The target was a DNA-binding helix-turn-helix protein from Eubacteriales, possibly a single domain of it: MGVKNRLKEIRMREFMKNSSEFANFIGISLSTYSQIESNKQQGNIETILKISTALNRKVEDIWYLED

The starting binder was a 118-residue nanobody: QVQLVESGGGLVQAGGSLRLSCAASGSISSINTMGWYRQAPGKERELVAAIIIGNGRTYYADSVKGRFTISRDNAKNTVYLQMNSLKPEDTAVYYCAASLRATLDRYWGQGTQVTVSS

All structures and outcomes here were computed, not measured. Residues are numbered sequentially along each chain, without an antibody numbering scheme.

The site had a hydrophobic patch, formed by target Phe15, Met16, Phe25 and Leu55, which met the binder's CDR2 loop and nearby framework. Polar groups lay alongside it. Target Glu14 formed hydrogen bonds with binder Thr33 and Ser99, while target Arg57 bonded to the backbone of CDR3.

## Design 1: Ile52→Leu, Arg57→Tyr and Ala102→Gly

Introduced into the starting binder, Ile52→Leu, Arg57→Tyr and Ala102→Gly produced a predicted loss in binding. In CDR2, Ile52 had rested against target Phe15, Phe25, Leu55 and Asn56, and binder Arg57 had lain against Phe25 and bonded to its backbone. Ala102, in CDR3, had only grazed the target. The variant could not be placed reliably. Disturbed CDR2 contacts are a plausible cause, but no single mutation can be blamed.

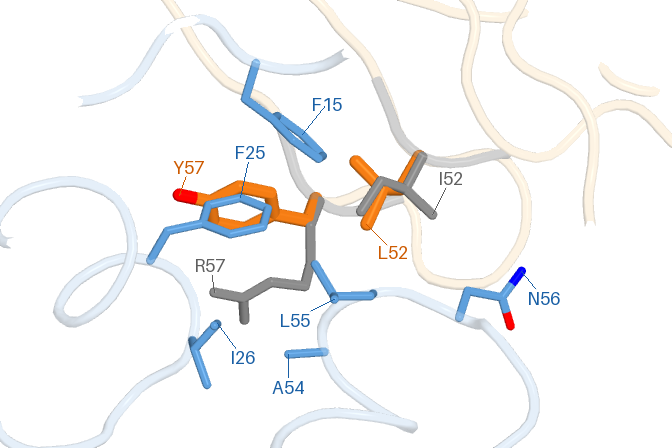
Ile52→Leu and Arg57→Tyr laid onto the earlier pose near target Phe15, Phe25, Leu55 and Asn56, with old side chains gray, new ones orange and target residues blue. These views use one predicted model apiece and draw its polar contacts as dashes; some don't hold up in repeat predictions, and the text doesn't count them.

## Design 2: Asn32→Gln

With Asn32→Gln in place, the target was predicted to be engaged worse than by the starting binder. Asn32, in CDR1, had hydrogen-bonded to target Asn56 and the backbone of target Leu55, and touched target Arg57. No dependable pose emerged for the variant. Glutamine carries the same amide one carbon farther out, so it may have overshot those partners.

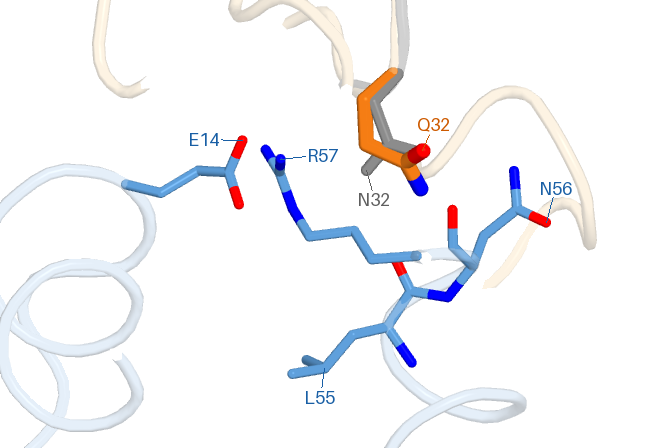
Asn32→Gln laid onto the earlier pose, beside target Leu55, Asn56 and Arg57.

## Design 3: Thr33→Ile

Bearing Thr33→Ile, the binder was predicted to bind less strongly. This CDR1 threonine had formed a hydrogen bond with target Glu14. Isoleucine keeps the branched shape but has no hydroxyl, which probably left the carboxylate short of a partner, although the new arrangement was uncertain.

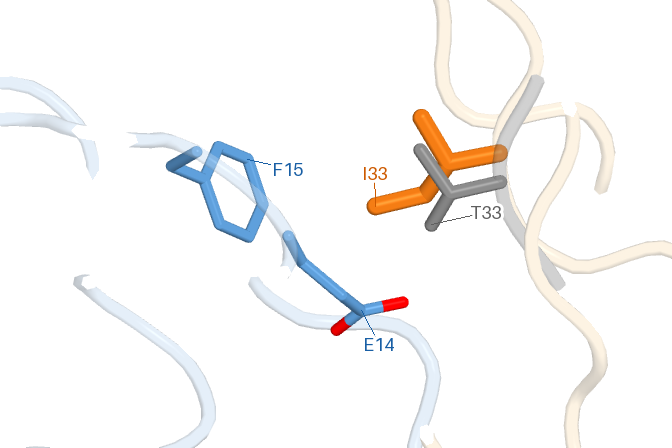
Thr33→Ile with target Glu14 and Phe15.

## Design 4: Asn32→Arg, Thr58→Tyr and Thr103→Trp

Given Asn32→Arg, Thr58→Tyr and Thr103→Trp, binding was expected to be greatly diminished. The binder gave up the Asn32 amide that had bonded to target Leu55 and Asn56. Thr58 in CDR2 had only brushed target Phe25, and Thr103 in CDR3 had held target Arg57 through its backbone. All three replacements were much bulkier, so crowding is possible, but there was no trustworthy pose to show it.

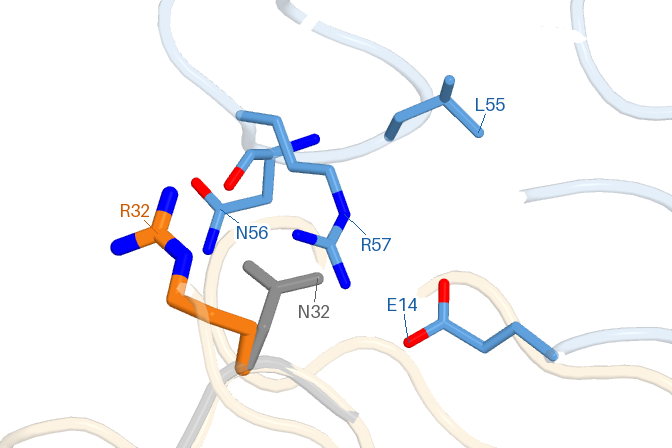
Asn32→Arg laid onto the earlier pose, near target Glu14, Leu55, Asn56 and Arg57.

## Design 5: Ala50→Ile

The Ala50→Ile variant was expected to bind more tightly than the starting binder. Alanine at this CDR2 position had made no consistent contact, whereas isoleucine reached target Phe15. The longer hydrocarbon side chain probably filled spare room beside the ring.

Its neighbors adjusted too. Binder Ile52 lost contact with target Phe15, binder Tyr59 met target Phe25, and binder Arg57 took over from Asn55 in bonding to the backbone of target Ala54. This became the best design so far, and Ile50 was carried forward.

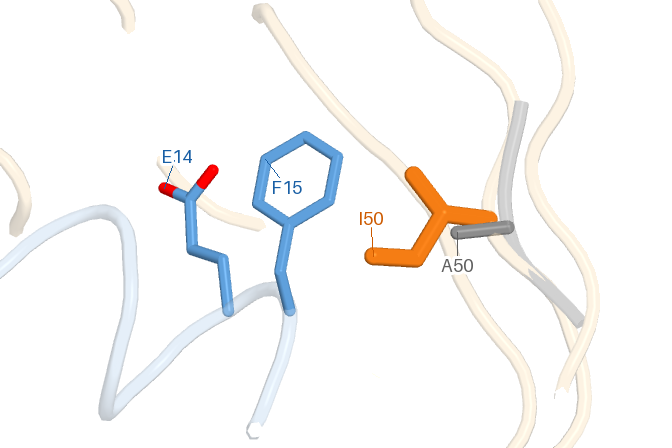
Ala50→Ile with target Glu14 and Phe15.

## Design 6: Ser99→Pro

Introduced into the best design so far, Ser99→Pro produced a large loss in predicted binding. Ser99, in CDR3, had sat against target Glu14 and hydrogen-bonded to it. Proline has neither a hydroxyl nor a backbone NH to donate, and it restricts the shape of a loop. Either effect could have mattered, and the variant's position on the target was left unresolved.

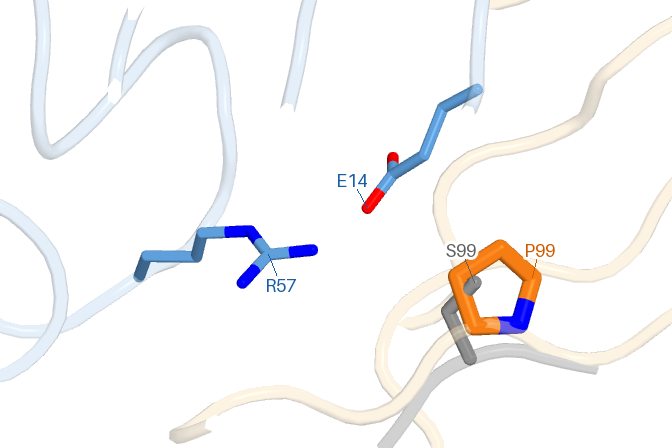
Ser99→Pro with target Glu14 and Arg57.

## Design 7: Tyr59→Asn

With Tyr59→Asn in place, modelled engagement of the target was far better than with the best design so far. The CDR2 tyrosine had leaned on target Phe15, Lys17 and Phe25. Asparagine kept both phenylalanine contacts and formed a hydrogen bond with Lys17, which also gained a bond to the backbone of binder Tyr60. Removing the bulky ring may have let the lysine approach these polar groups. The mutation was kept alongside Ile50.

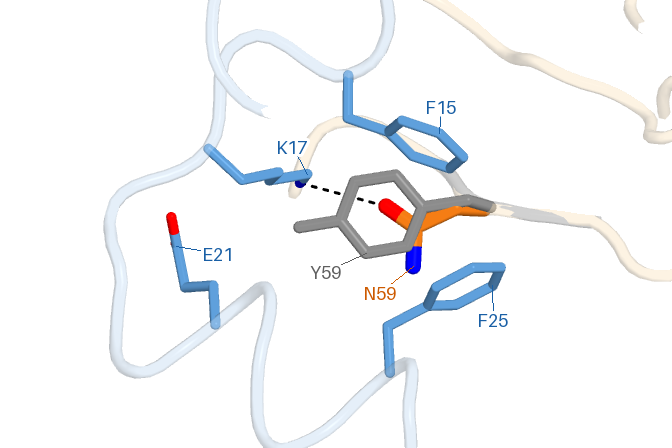
Tyr59→Asn among target Phe15, Lys17, Glu21 and Phe25.

## Design 8: Ala102→Leu

Bearing Ala102→Leu, the binder was computed to hold the target less strongly. Like alanine, leucine at this CDR3 position only skimmed target Asp61. Over in CDR2, Ile52 regained target Phe15, and the bond to the backbone of target Ala54 passed from binder Arg57 back to Asn55. These small shifts did not clearly explain the loss.

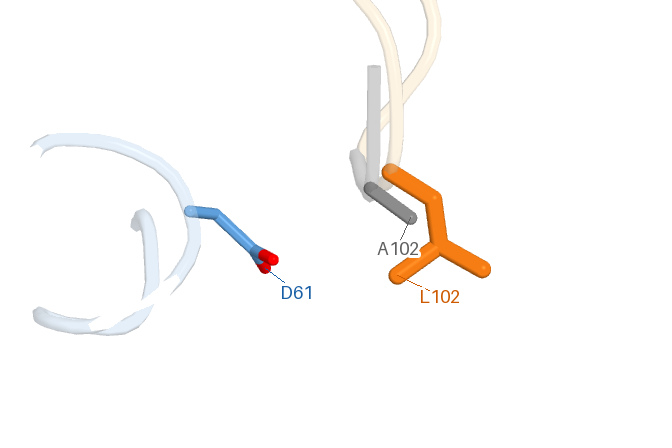
Ala102→Leu near target Asp61.

## Design 9: Asn55→Val

Given Asn55→Val, expected binding was essentially unaltered. The CDR2 asparagine had bonded to the backbone of target Thr53. Valine instead rested against target Asn56, which gained a hydrogen bond to the backbone of binder Ile53. The new contacts apparently offset the lost one, and the mutation was not kept.

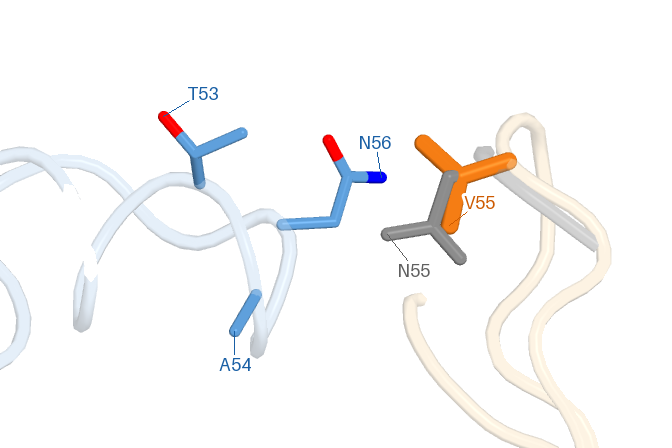
Asn55→Val with target Thr53, Ala54 and Asn56.

## Design 10: Leu100→Ser

The Leu100→Ser variant was expected to bind about as tightly as the best design so far. Both residues bonded to target Arg57 through the CDR3 backbone, which probably explains why such different side chains served equally well. Binder Ile52 also picked up target Phe15, with no evident benefit. Leu100 stayed.

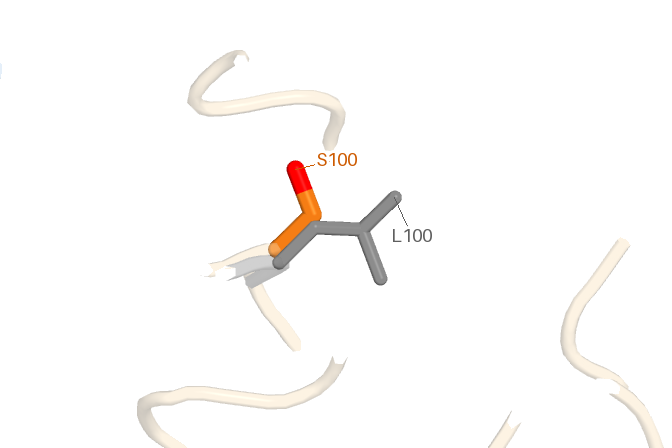
Leu100→Ser, with no target residue close enough to be drawn.

## Design 11: Gly54→Ala, Asn55→Leu and Asn59→Ala

Introduced together, Gly54→Ala, Asn55→Leu and Asn59→Ala produced a predicted gain over the best design so far. All three lay in CDR2. Binder position 54 remained at the fringe of target Asn56, while the new leucine settled against that residue in place of the bond to target Thr53. Ala59 kept contact with target Phe15 and Phe25 but lost the bond to Lys17. Elsewhere, binder Asn32 no longer touched target Arg57, and binder Arg57 stopped packing against target Ala54.

No one mutation can take the credit. Still, the Asn59 hydrogen bond was dispensable here, while the Tyr60 backbone bond survived, suggesting that the earlier gain owed much to removing tyrosine. All three mutations were carried forward.

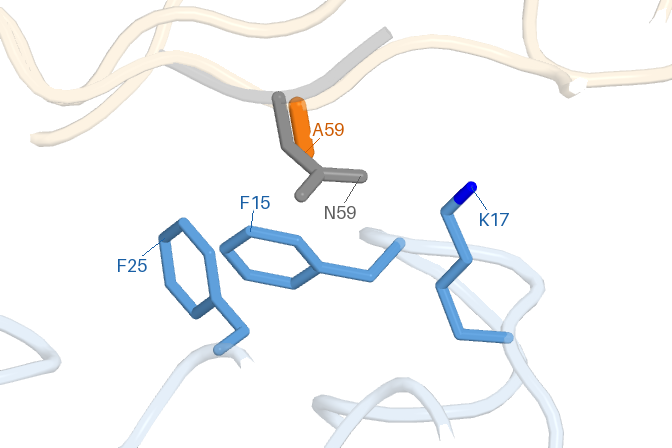
Asn59→Ala with target Phe15, Lys17 and Phe25.

## Design 12: Ile50→Ala, Arg101→Gly and Arg106→Lys

With Ile50→Ala, Arg101→Gly and Arg106→Lys in place, predicted engagement was far worse than with the best design so far. Ile50 had by now been touching target Glu14 and Phe15, and alanine reached only Phe15. In CDR3, Gly101 kept the backbone bond to target Arg57 but lost arginine's bonds to target Asn56. Lys106 preserved the bond to the backbone of target Arg13.

Binder Tyr37 and Leu104 gained bonds to Arg13 as well, though Leu104 lost contact with target Arg6. Undoing the helpful Ile50 likely contributed, and glycine may have loosened the loop, but these effects were not separated.

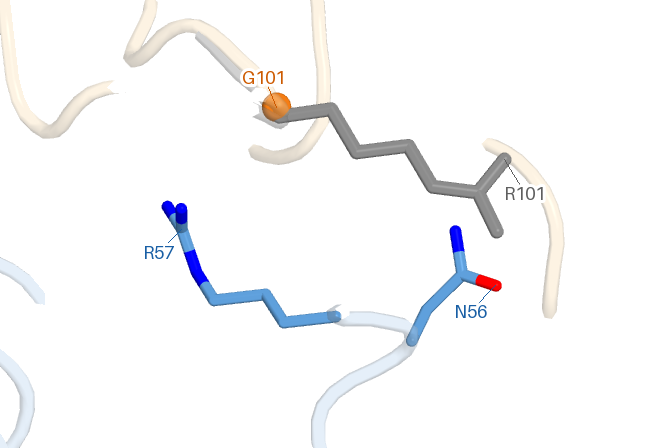
Arg101→Gly with target Asn56 and Arg57.

## Design 13: Arg106→Tyr

Bearing Arg106→Tyr, the binder had weaker predicted binding. The CDR3 arginine had hydrogen-bonded to the backbone of target Arg13, whereas tyrosine lay against target Glu14. New contacts from binder Asn32 and Ser99 to target Arg57 did not make up the difference. A flexible, positively charged donor may suit a backbone carbonyl and nearby glutamate better than an aromatic ring does.

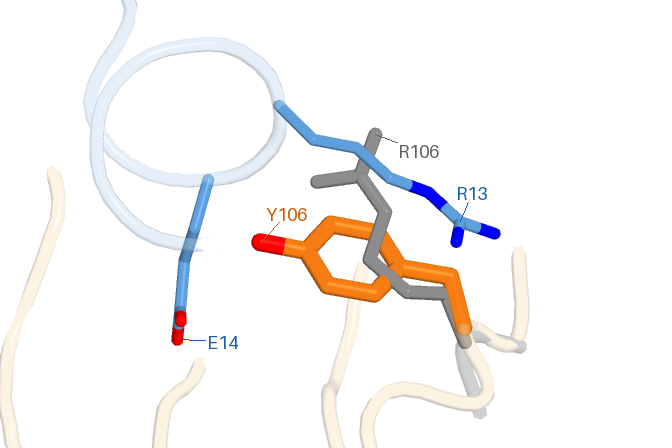
Arg106→Tyr beside target Arg13 and Glu14.

## Design 14: Arg57→Ile, Ser99→Lys and Leu104→Val

Given Arg57→Ile, Ser99→Lys and Leu104→Val, binding was expected to fall sharply. Binder Arg57 had bonded to the backbones of target Phe25 and Ala54, which an isoleucine side chain cannot do. In CDR3, Ser99 had bonded to target Glu14, and Leu104 had covered target Arg6, Glu9 and Ile10. Lysine may have been too long despite its favorable charge, and valine too short. With three mutations and no reliable pose, the cause remained open.

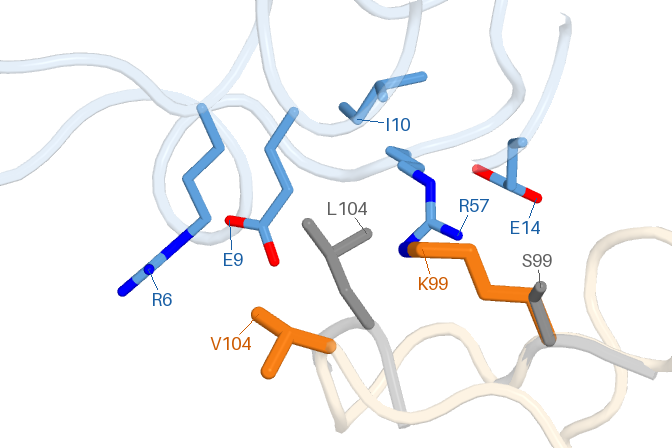
Ser99→Lys and Leu104→Val laid onto the earlier pose, near target Arg6, Glu9, Ile10, Glu14 and Arg57.

## Design 15: Thr103→Ser

The Thr103→Ser variant was expected to bind roughly as tightly as the best design so far. The bond from the CDR3 backbone to target Arg57 persisted, so threonine's extra methyl group seemed to contribute little. The mutation was not adopted.

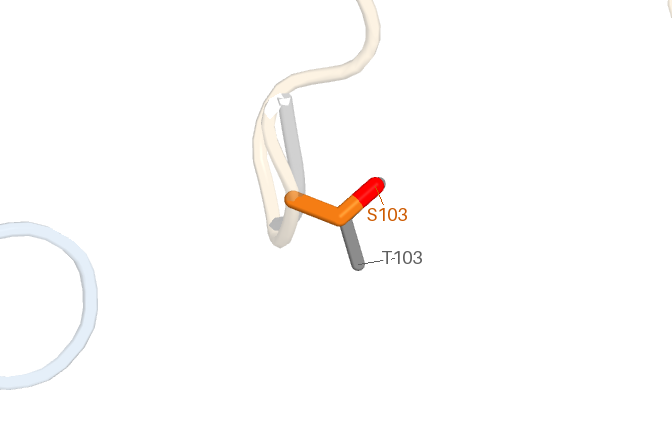
Thr103→Ser, with no target residue near enough to appear.

## Design 16: Arg101→His

Introduced into the best design so far, Arg101→His produced little net change in predicted binding. Histidine kept the CDR3 backbone bond to target Arg57 but lost the bonds to target Asn56, while binder Thr33 gained packing against target Glu14. The Asn56 bonds thus appeared dispensable, and their loss alone was unlikely to explain design 12. Arg101 was retained.

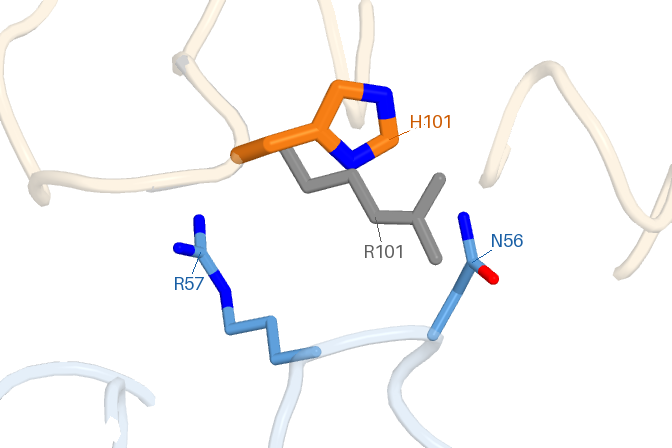
Arg101→His with target Asn56 and Arg57.

## What the target wants

The best design overall was design 11: QVQLVESGGGLVQAGGSLRLSCAASGSISSINTMGWYRQAPGKERELVAIIIIALGRTAYADSVKGRFTISRDNAKNTVYLQMNSLKPEDTAVYYCAASLRATLDRYWGQGTQVTVSS

It differed from the start by Ala50→Ile, Gly54→Ala, Asn55→Leu and Tyr59→Ala, all in CDR2. Its predicted binding was far better than the starting binder's, and its interface was modelled with confidence.

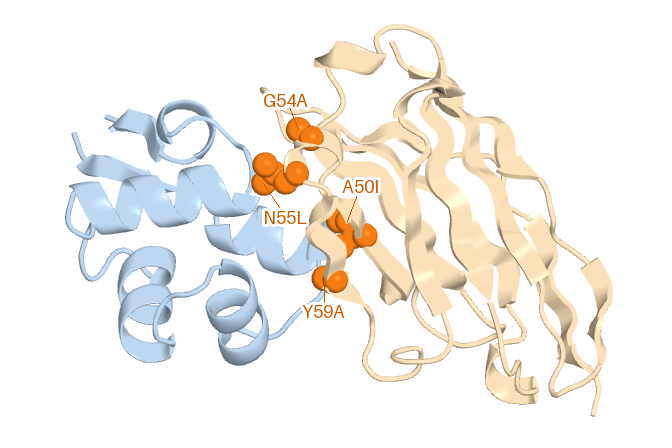
The final complex, with the target pale blue, the binder pale orange and the side chains that differ from the start as orange spheres.

The predictions favor well-fitted side chains over target Phe15 and Phe25. That means a larger hydrophobic residue, isoleucine, at binder position 50, and a smaller one than tyrosine, such as asparagine or alanine, at 59. Binder Ile52 and Arg57 on this patch, and Leu104 against target Ile10, look worth keeping, although they were changed only in combinations. Binder position 55 accepts valine or leucine against target Asn56.

Around the patch, the predictions favor short polar residues: binder Thr33 and Ser99 for target Glu14, and binder Asn32 for target Leu55 and Asn56. They also prefer arginine to tyrosine at binder position 106, by the backbone of target Arg13. Binder positions 100, 101 and 103 hold target Arg57 through their backbone, and each tolerated a different side chain. The changes to avoid, by these predictions, are lengthening binder Asn32, adding bulk at Ala102, and removing the hydroxyls that face target Glu14.